The binder, a nanobody, covers a mostly helical surface of a bacterial Fido domain-containing protein, where a tryptophan and a stretch of nonpolar side chains lie among arginines and glutamates.

Target sequence: MADKLFYLTVQDVLWINRQIVRRDTTFQFAKLEEATFYQYAYGDSHELLAQASRFLKGFLKMAPLGEGNEATAFVATMAFLSINGHTTTLRGEEAADWFRNLQDPRPALESVARPHPHGELHEVKPNVREHIANVLVRYAPAVEKLALATA

Starting nanobody: EVQLVESGGGLVQPGGSLRLSCAASGVTSGTIYVGWFRQAPGKGREFVATHELDGSDARTNYADSVKGRFTISRDNAGNSVYLQMNSLRAEDTAVYYCLFVILLSPIESDFRLYWGQGTQVTVSS

A model of the two together, with the target as the first chain:
């Protein structure tokens, strides 16, 4: 039975970035749209963690936003997992170090991602903005560290 | 202007209890999450507990290391959040920070995270 995945929109990614940098940032729409589409199945990337890995790698390589690409990529990846019923074992500021020290996103995501323990969320459809808010709260120290430029 | 002040920290023996309080001022409405984080010496801030306030059935979440020992609670009338800490251990020694998440615009669903200054908890024999 094929599982249906839910995806972030370009507007969700922009909203994430605004919550992190708290101002308008420059971007080219076509570039941001392409970076966001790395979520979708393509080639050998046709299940959640493969798709999340492709998104993370592609988004960071493209760096489509004027600022906050690293923190935005982190939050968007965690939100993509969250709207599809997955959380991580990462708890705090160490998630920023984990993220910055990634060599290969696929094994890194596999090492920390877990199905949500109970799945007591009785949503007929996921409330994407609620999931993003939960991610921003859960990983707040890591997000704050990632939002500081690598100096 | 939102301001958060933690209190209730101090020195306590292993097995003891403390109750942390966080008083929020400048908040009229719009709080959707409250929580506690901590920072142990030489480590980064880590999640301790959160209390969701948006929804029909408020949810609480705890770090595995504190489940069964710590309880988060809130006083709606006072704009305060609490952390009851029982059966304290040396590894609970940290600066504890409260967190309020406040919805700024329900139409755009914009929100802002506000942190307290922190209160020191030291568990020592």
């Amino acid at each position: 039975m094929a599982d249906k995945l839910f995806y972030l929109t370009v507007q969700d990614v922009l909203w994430i970035n605004r919550q992190i940098v708290r101002r308008d940032t420059t971007f080219q729409f076509a570039k941001l749209e392409e970076a966001t589409f790395y979520q979708y199945a393509y080639g050998d990337s046709h299940e959640l963690l493969a798709q999340a890995s492709r998104f993370l790698k592609g988004f960071l390589k493209m760096a489509p936003l004027g600022e906050g690409n690293e923190a935005t990529a982190f939050v968007a990846t965690m939100a993509f997992l969250s709207i599809n019923g997955h959380t991580t074992t990462l708890r705090g500021e160490e998630a920023a170090d984990w993220f910055r020290n990634l060599q290969d996103p696929r094994p890194a995501l596999e090492s920390v991602a877990r199905p949500h323990p109970h799945g007591e969320l009785h949503e007929v459809k996921p409330n994407v903005r609620e999931h993003i808010a939960n991610v921003l709260v859960r990983y707040a120290p890591a997000v704050e560290k990632l939002a500081l430029a690598t100096a | 202007e939102v301001q958060l002040v933690e209190s209730g920290g101090g020195l306590v023996q292993p097995g003891g209890s403390l109750r942390l309080s966080c008083a929020a001022s400048g908040v009229t409405s719009g709080t959707i999450y409250v929580g506690w984080f901590r920072q142990a010496p030489g480590k980064g801030r880590e999640f301790v507990a959160t209390h969701e306030l948006d929804g029909s059935d408020a949810r609480t979440n705890y770090a595995d290391s504190v489940k069964g020992r710590f309880t988060i609670s809130r006083d709606n009338a006072g704009n305060s959040v609490y952390l009851q800490m029982n059966s304290l251990r040396a590894e609970d020694t940290a600066v504890y920070y409260c967190l309020f998440v406040i919805l700024l615009s329900p139409i755009e669903s914009d929100f802002r995270l506000y942190w307290g200054q922190g209160t020191q908890v030291t568990v020592s024999s």

Every structure and every verdict on binding here comes from computation, not measurement. Numbering is sequential along each chain. Replacements are always in the binder, and each step begins from the parent sequence, the best design so far.

Binder L99, in CDR3, only grazes target V137, while F111 rests against target W15, A133 and L136 and makes a backbone hydrogen bond to Q19. Does L99Y+F111T damage the interface?

Yes, predicted binding suffers greatly, and the pair is discarded. The variant cannot be placed reliably on the target. Threonine may be too small and polar for the patch under F111, or tyrosine may crowd position 99, but the effects cannot be separated.

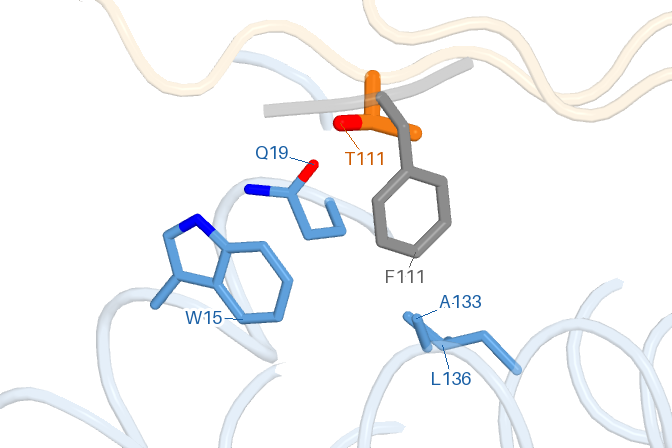
F111T is overlaid on the parent pose near target W15, Q19, A133 and L136, with the old side chain gray, the new one orange and target residues blue. In every panel, a dashed line is a polar contact in that particular model; some don't hold up in repeat predictions, and the text doesn't count them.

In CDR1, Y33 lies against target N134 and V137 and hydrogen bonds to N134. In CDR3, S109 touches target W15, R112 meets the like-charged R22, and L113 brushes R22, L136 and A140. Does Y33G+S109A+R112P+L113Q make the binder stick better?

No, it makes modelled binding far worse, so the parent sequence stays. No dependable complex emerges. Proline could distort CDR3 and glycine removes a contacting ring, though no single replacement can be blamed.

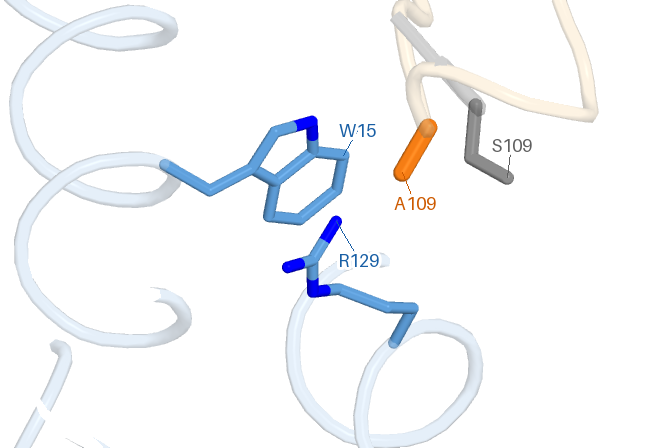
S109A is superimposed on the parent pose beside target W15 and R129.

F111Y adds a hydroxyl to the ring that sits on target W15, A133 and L136. Would dropping it mean missing a better binder?

No, drop it; predicted binding declines steeply. Its contacts are uncertain, but the hydroxyl plausibly lacks room or a hydrogen-bonding partner on this nonpolar patch.

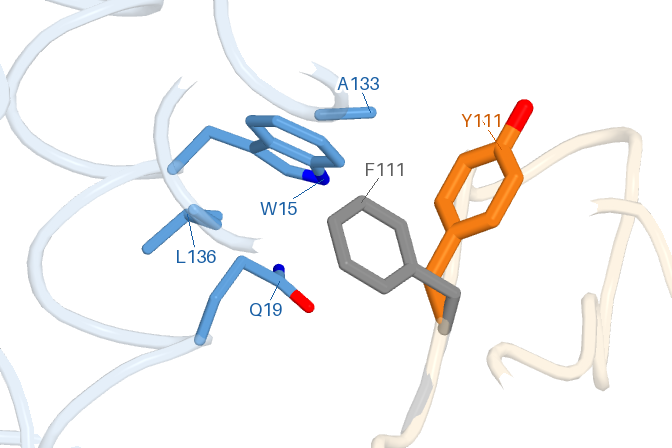
F111Y is laid onto the parent pose among target W15, Q19, A133 and L136.

Y33L puts a branched hydrocarbon in place of the tyrosine contacting target N134 and V137. Is binding worse or better?

Far worse, by prediction, and tyrosine stays. No trustworthy binding arrangement is found. Leucine cannot form the side-chain hydrogen bond to target N134, and its shape may fit poorly in this parent sequence.

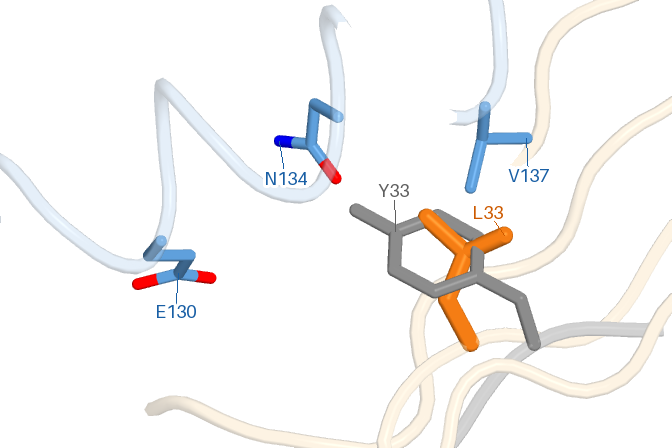
Y33L appears with target E130, N134 and V137.

F111R+L113Y alters both the ring on target W15, A133 and L136 and the leucine skimming target R22, L136 and A140. Hypothetically, would it make this binder worse or better?

Much worse in the computation, which yields no convincing placement, so neither replacement is kept. Arginine would bring a charge to a nonpolar patch close to target arginines, although the added bulk at 113 could also matter.

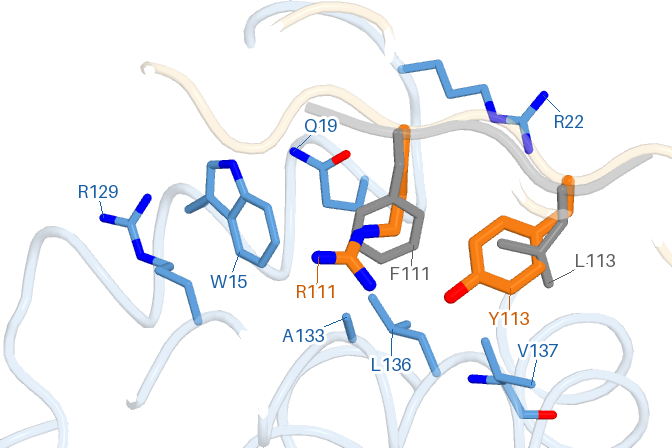
F111R+L113Y is overlaid on the parent pose near target W15, R22, R129, A133 and L136.

Binder D110 forms a salt bridge with target R18 and hydrogen bonds to W15 and Q19, next to F111 on its nonpolar patch. Does D110L+F111L harm the interface?

No, it is predicted to benefit binding, and this becomes the parent sequence. L110 leans on target R18, while L111 touches A133 and makes backbone hydrogen bonds to Q19 and R22. Binder S109 gains a backbone hydrogen bond to target Q19, and Y33 loses its bond to N134. The leucines may together let the loop settle where its backbone pairs better, offsetting the lost salt bridge.

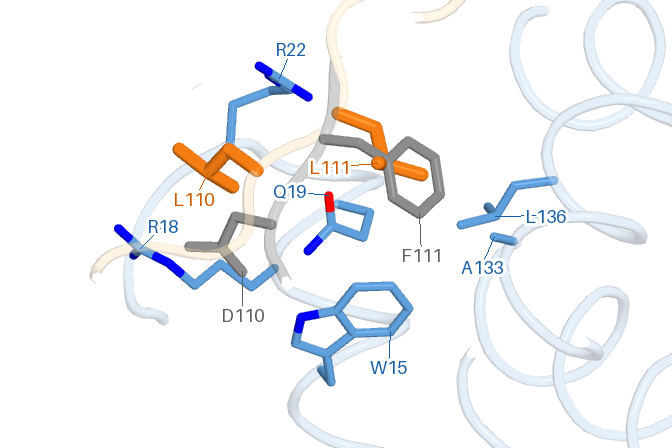
D110L+F111L is shown with target W15, R18, Q19, R22, A133 and L136.

Binder L111 now contacts target A133, with backbone bonds to Q19 and R22. Does L111Y give the binder a better hold?

No, predicted binding becomes far worse, and leucine remains. The new contacts cannot be assigned. Tyrosine has now fared badly here in two backgrounds, which suggests that the site resists a long ring with a polar tip.

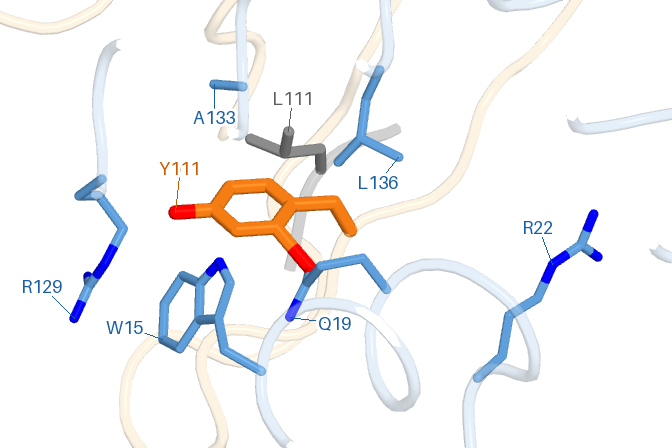
L111Y is drawn among target W15, Q19, R22, R129, A133 and L136.

V101I+L111F enlarges the CDR3 valine on target V137 and restores phenylalanine where leucine meets target A133. Would leaving this pair out mean losing a better binder?

No, leave it out; computed binding falls sharply, with no reliable complex. Phenylalanine may suit the loop less once L110 is present, or isoleucine may sit awkwardly against target V137. This step cannot distinguish the two.

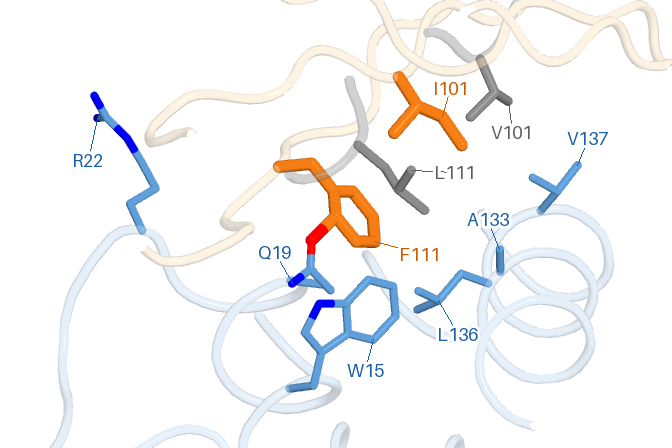
V101I+L111F appears near target W15, A133, L136 and V137.

Binder L99 and L113 make only glancing contact with target V137 and A140, respectively. Is binding worse or better with L99N+L113I?

Far worse in the prediction, so both leucines stay. The variant has no credible placement, and such light contacts do not explain the loss. One or both leucines may help maintain the shape of CDR3.

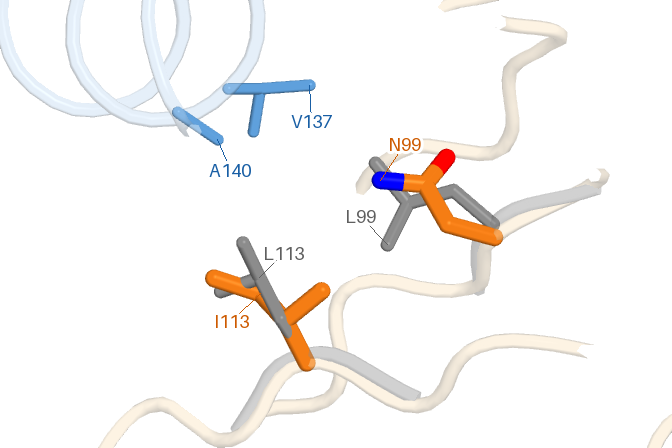
L99N+L113I is superimposed on the parent pose by target V137 and A140.

I32 in CDR1 has no lasting contact with the target, and E52 in CDR2 just reaches target N134. Would I32K+E52V make this binder worse or better?

Better, as modelled, and both are carried forward. K32 still makes no consistent contact, and V52 only grazes N134. Elsewhere, binder F37 gains contact with target R138, and L110 with target Q19 and R22. Removing a negative charge near target E130 may help, but the replaced residues' own contacts do not account for the gain.

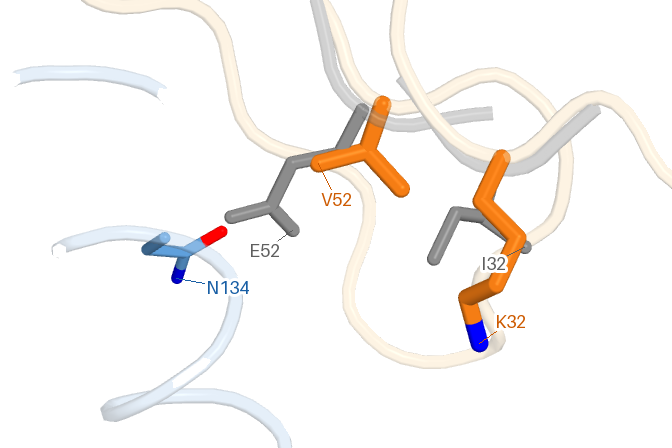
I32K+E52V is shown with target N134.

Binder D54 and I107 lack steady target contacts, D57 lies near the like-charged target E130, and V101 rests on target V137. Does D54Y+D57S+V101L+I107E damage the interface?

No, binding is expected to improve, and all four join the parent sequence. In CDR2, Y54 lies against target E120 and H131 and hydrogen bonds to E120. L101 spans target A133, L136 and V137, while S57 and E107 have no steady partners. Binder V52, G55 and L99 gain contacts with target N134, E130 and V137, respectively, though E108 loses a salt bridge to R18. Less repulsion and fuller nonpolar packing probably contribute, in unknown shares.

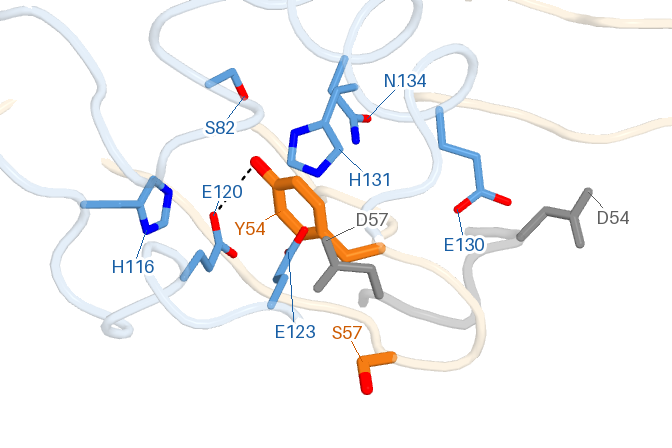
D54Y+D57S is shown near target E120, E130 and H131, with the earlier binder laid onto the new pose.

L103, in CDR3, has no persistent contact with the target. Does L103E make the binder stick better?

No, it makes predicted binding worse and is set aside. E103 also has no steady partner, yet binder V52 loses its packing against target N134, and Y54 trades target E120 and H131 for E130. Y33 gains hydrogen bonds to the target backbone at E130 and N134. The new charge may act indirectly, by rearranging the loops.

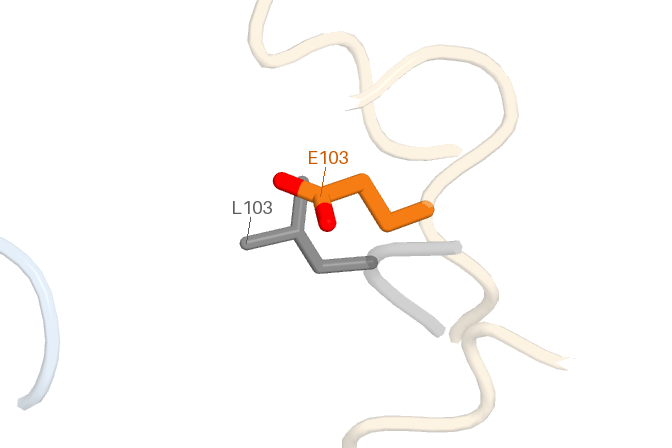
L103E is shown with no target residue close enough to draw.

G55, in CDR2, makes a backbone hydrogen bond to target E130. Would passing over G55D mean missing a better binder?

No, it is predicted to bind about the same, and glycine stays. D55 keeps that bond and adds one to the backbone of target N127, but sits near the negative E123 and E130, while binder Y54 loses its packing on target E120. The gains and costs may cancel.

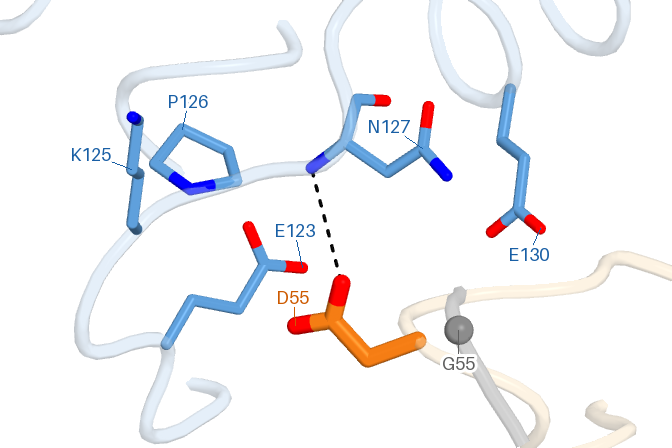
G55D appears beside target E123, N127 and E130.

Binder S109 makes backbone hydrogen bonds to target W15 and Q19. Is binding worse or better with S109G?

Neither; computed binding is essentially unchanged, and serine is retained. G109 keeps both bonds, presumably because they need no side chain. Elsewhere, binder Y54 and R59 come against target L121, and Y54 loses its packing on E120.

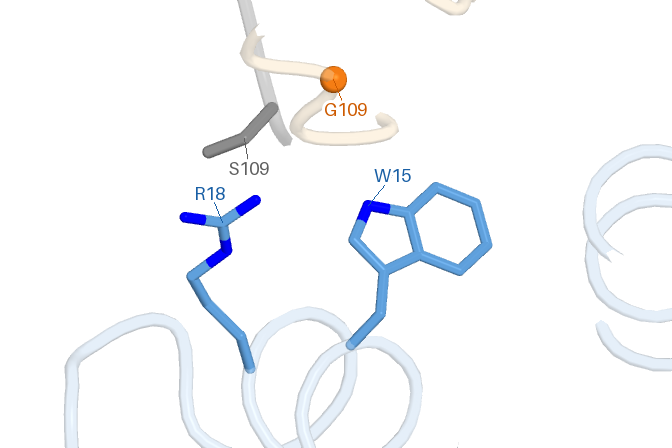
S109G is drawn with target W15 and R18.

Binder Y33 now lies against target A133 and N134. Hypothetically, would Y33G alone make the binder worse or better?

Better, by prediction, and it is kept. G33 has no steady target contact, but the binder shifts: T50 meets target V137, and V52 meets A133 and V137. Binder Y54 leaves target E120 and H131, and G55 loses its bond to E130. Removing the side chain may let CDR2 approach the helix more closely. The earlier leucine would not have freed that space, though it was also tried in a different parent sequence.

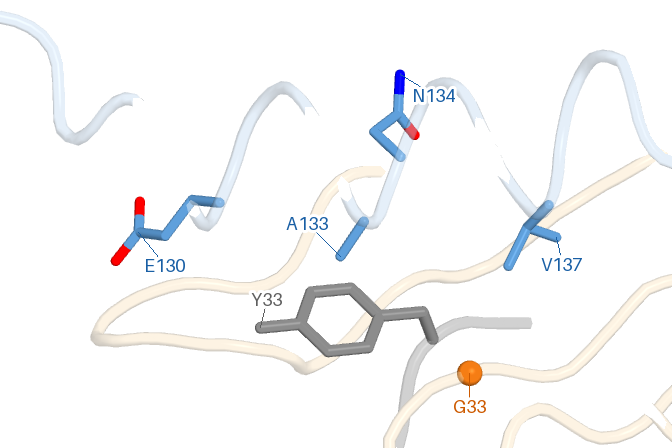
Y33G is shown with target E130, A133, N134 and V137.

The best design overall carries I32K+Y33G+E52V+D54Y+D57S+V101L+I107E+D110L+F111L. It is predicted to bind far better than the start, with a confidently modelled interface.

Final sequence: EVQLVESGGGLVQPGGSLRLSCAASGVTSGTKGVGWFRQAPGKGREFVATHVLYGSSARTNYADSVKGRFTISRDNAGNSVYLQMNSLRAEDTAVYYCLFLILLSPEESLLRLYWGQGTQVTVSS

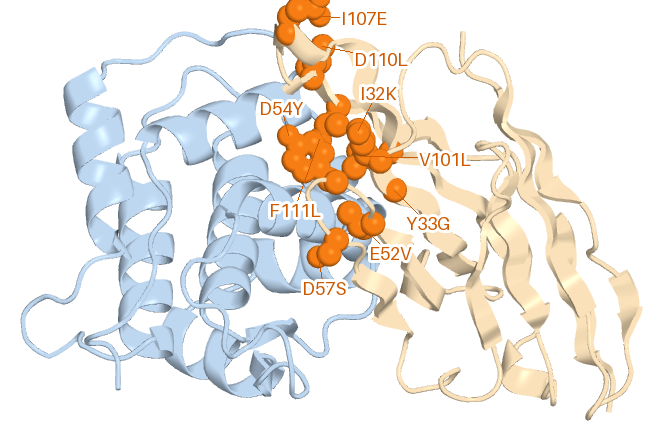
The whole final complex has the target in pale blue, the binder in pale orange and the side chains that differ from the start as orange spheres.

The predictions favor nonpolar cover for target V137, supplied by binder T50, V52, L99, L101 and L113, with glycine at 33 apparently making room in this background. They favor a less acidic CDR2, where Y54 lies against target W15, R129, E130 and A133 and S56 hydrogen bonds to E130. Near target W15 and Q19, they favor leucines at 110 and 111, introduced together, and backbone hydrogen bonds from 109 and 111. Unchanged framework residues complete the modelled interface: F37, R45 and W115 around target P141, and E46 and F47 at target R91.

The predictions disfavor tyrosine at 111, glutamate at 103 and, at least in the starting design, leucine at 33. Replacing L99 or L113, or putting threonine or arginine at 111, also looks risky, though that evidence comes only from combined replacements.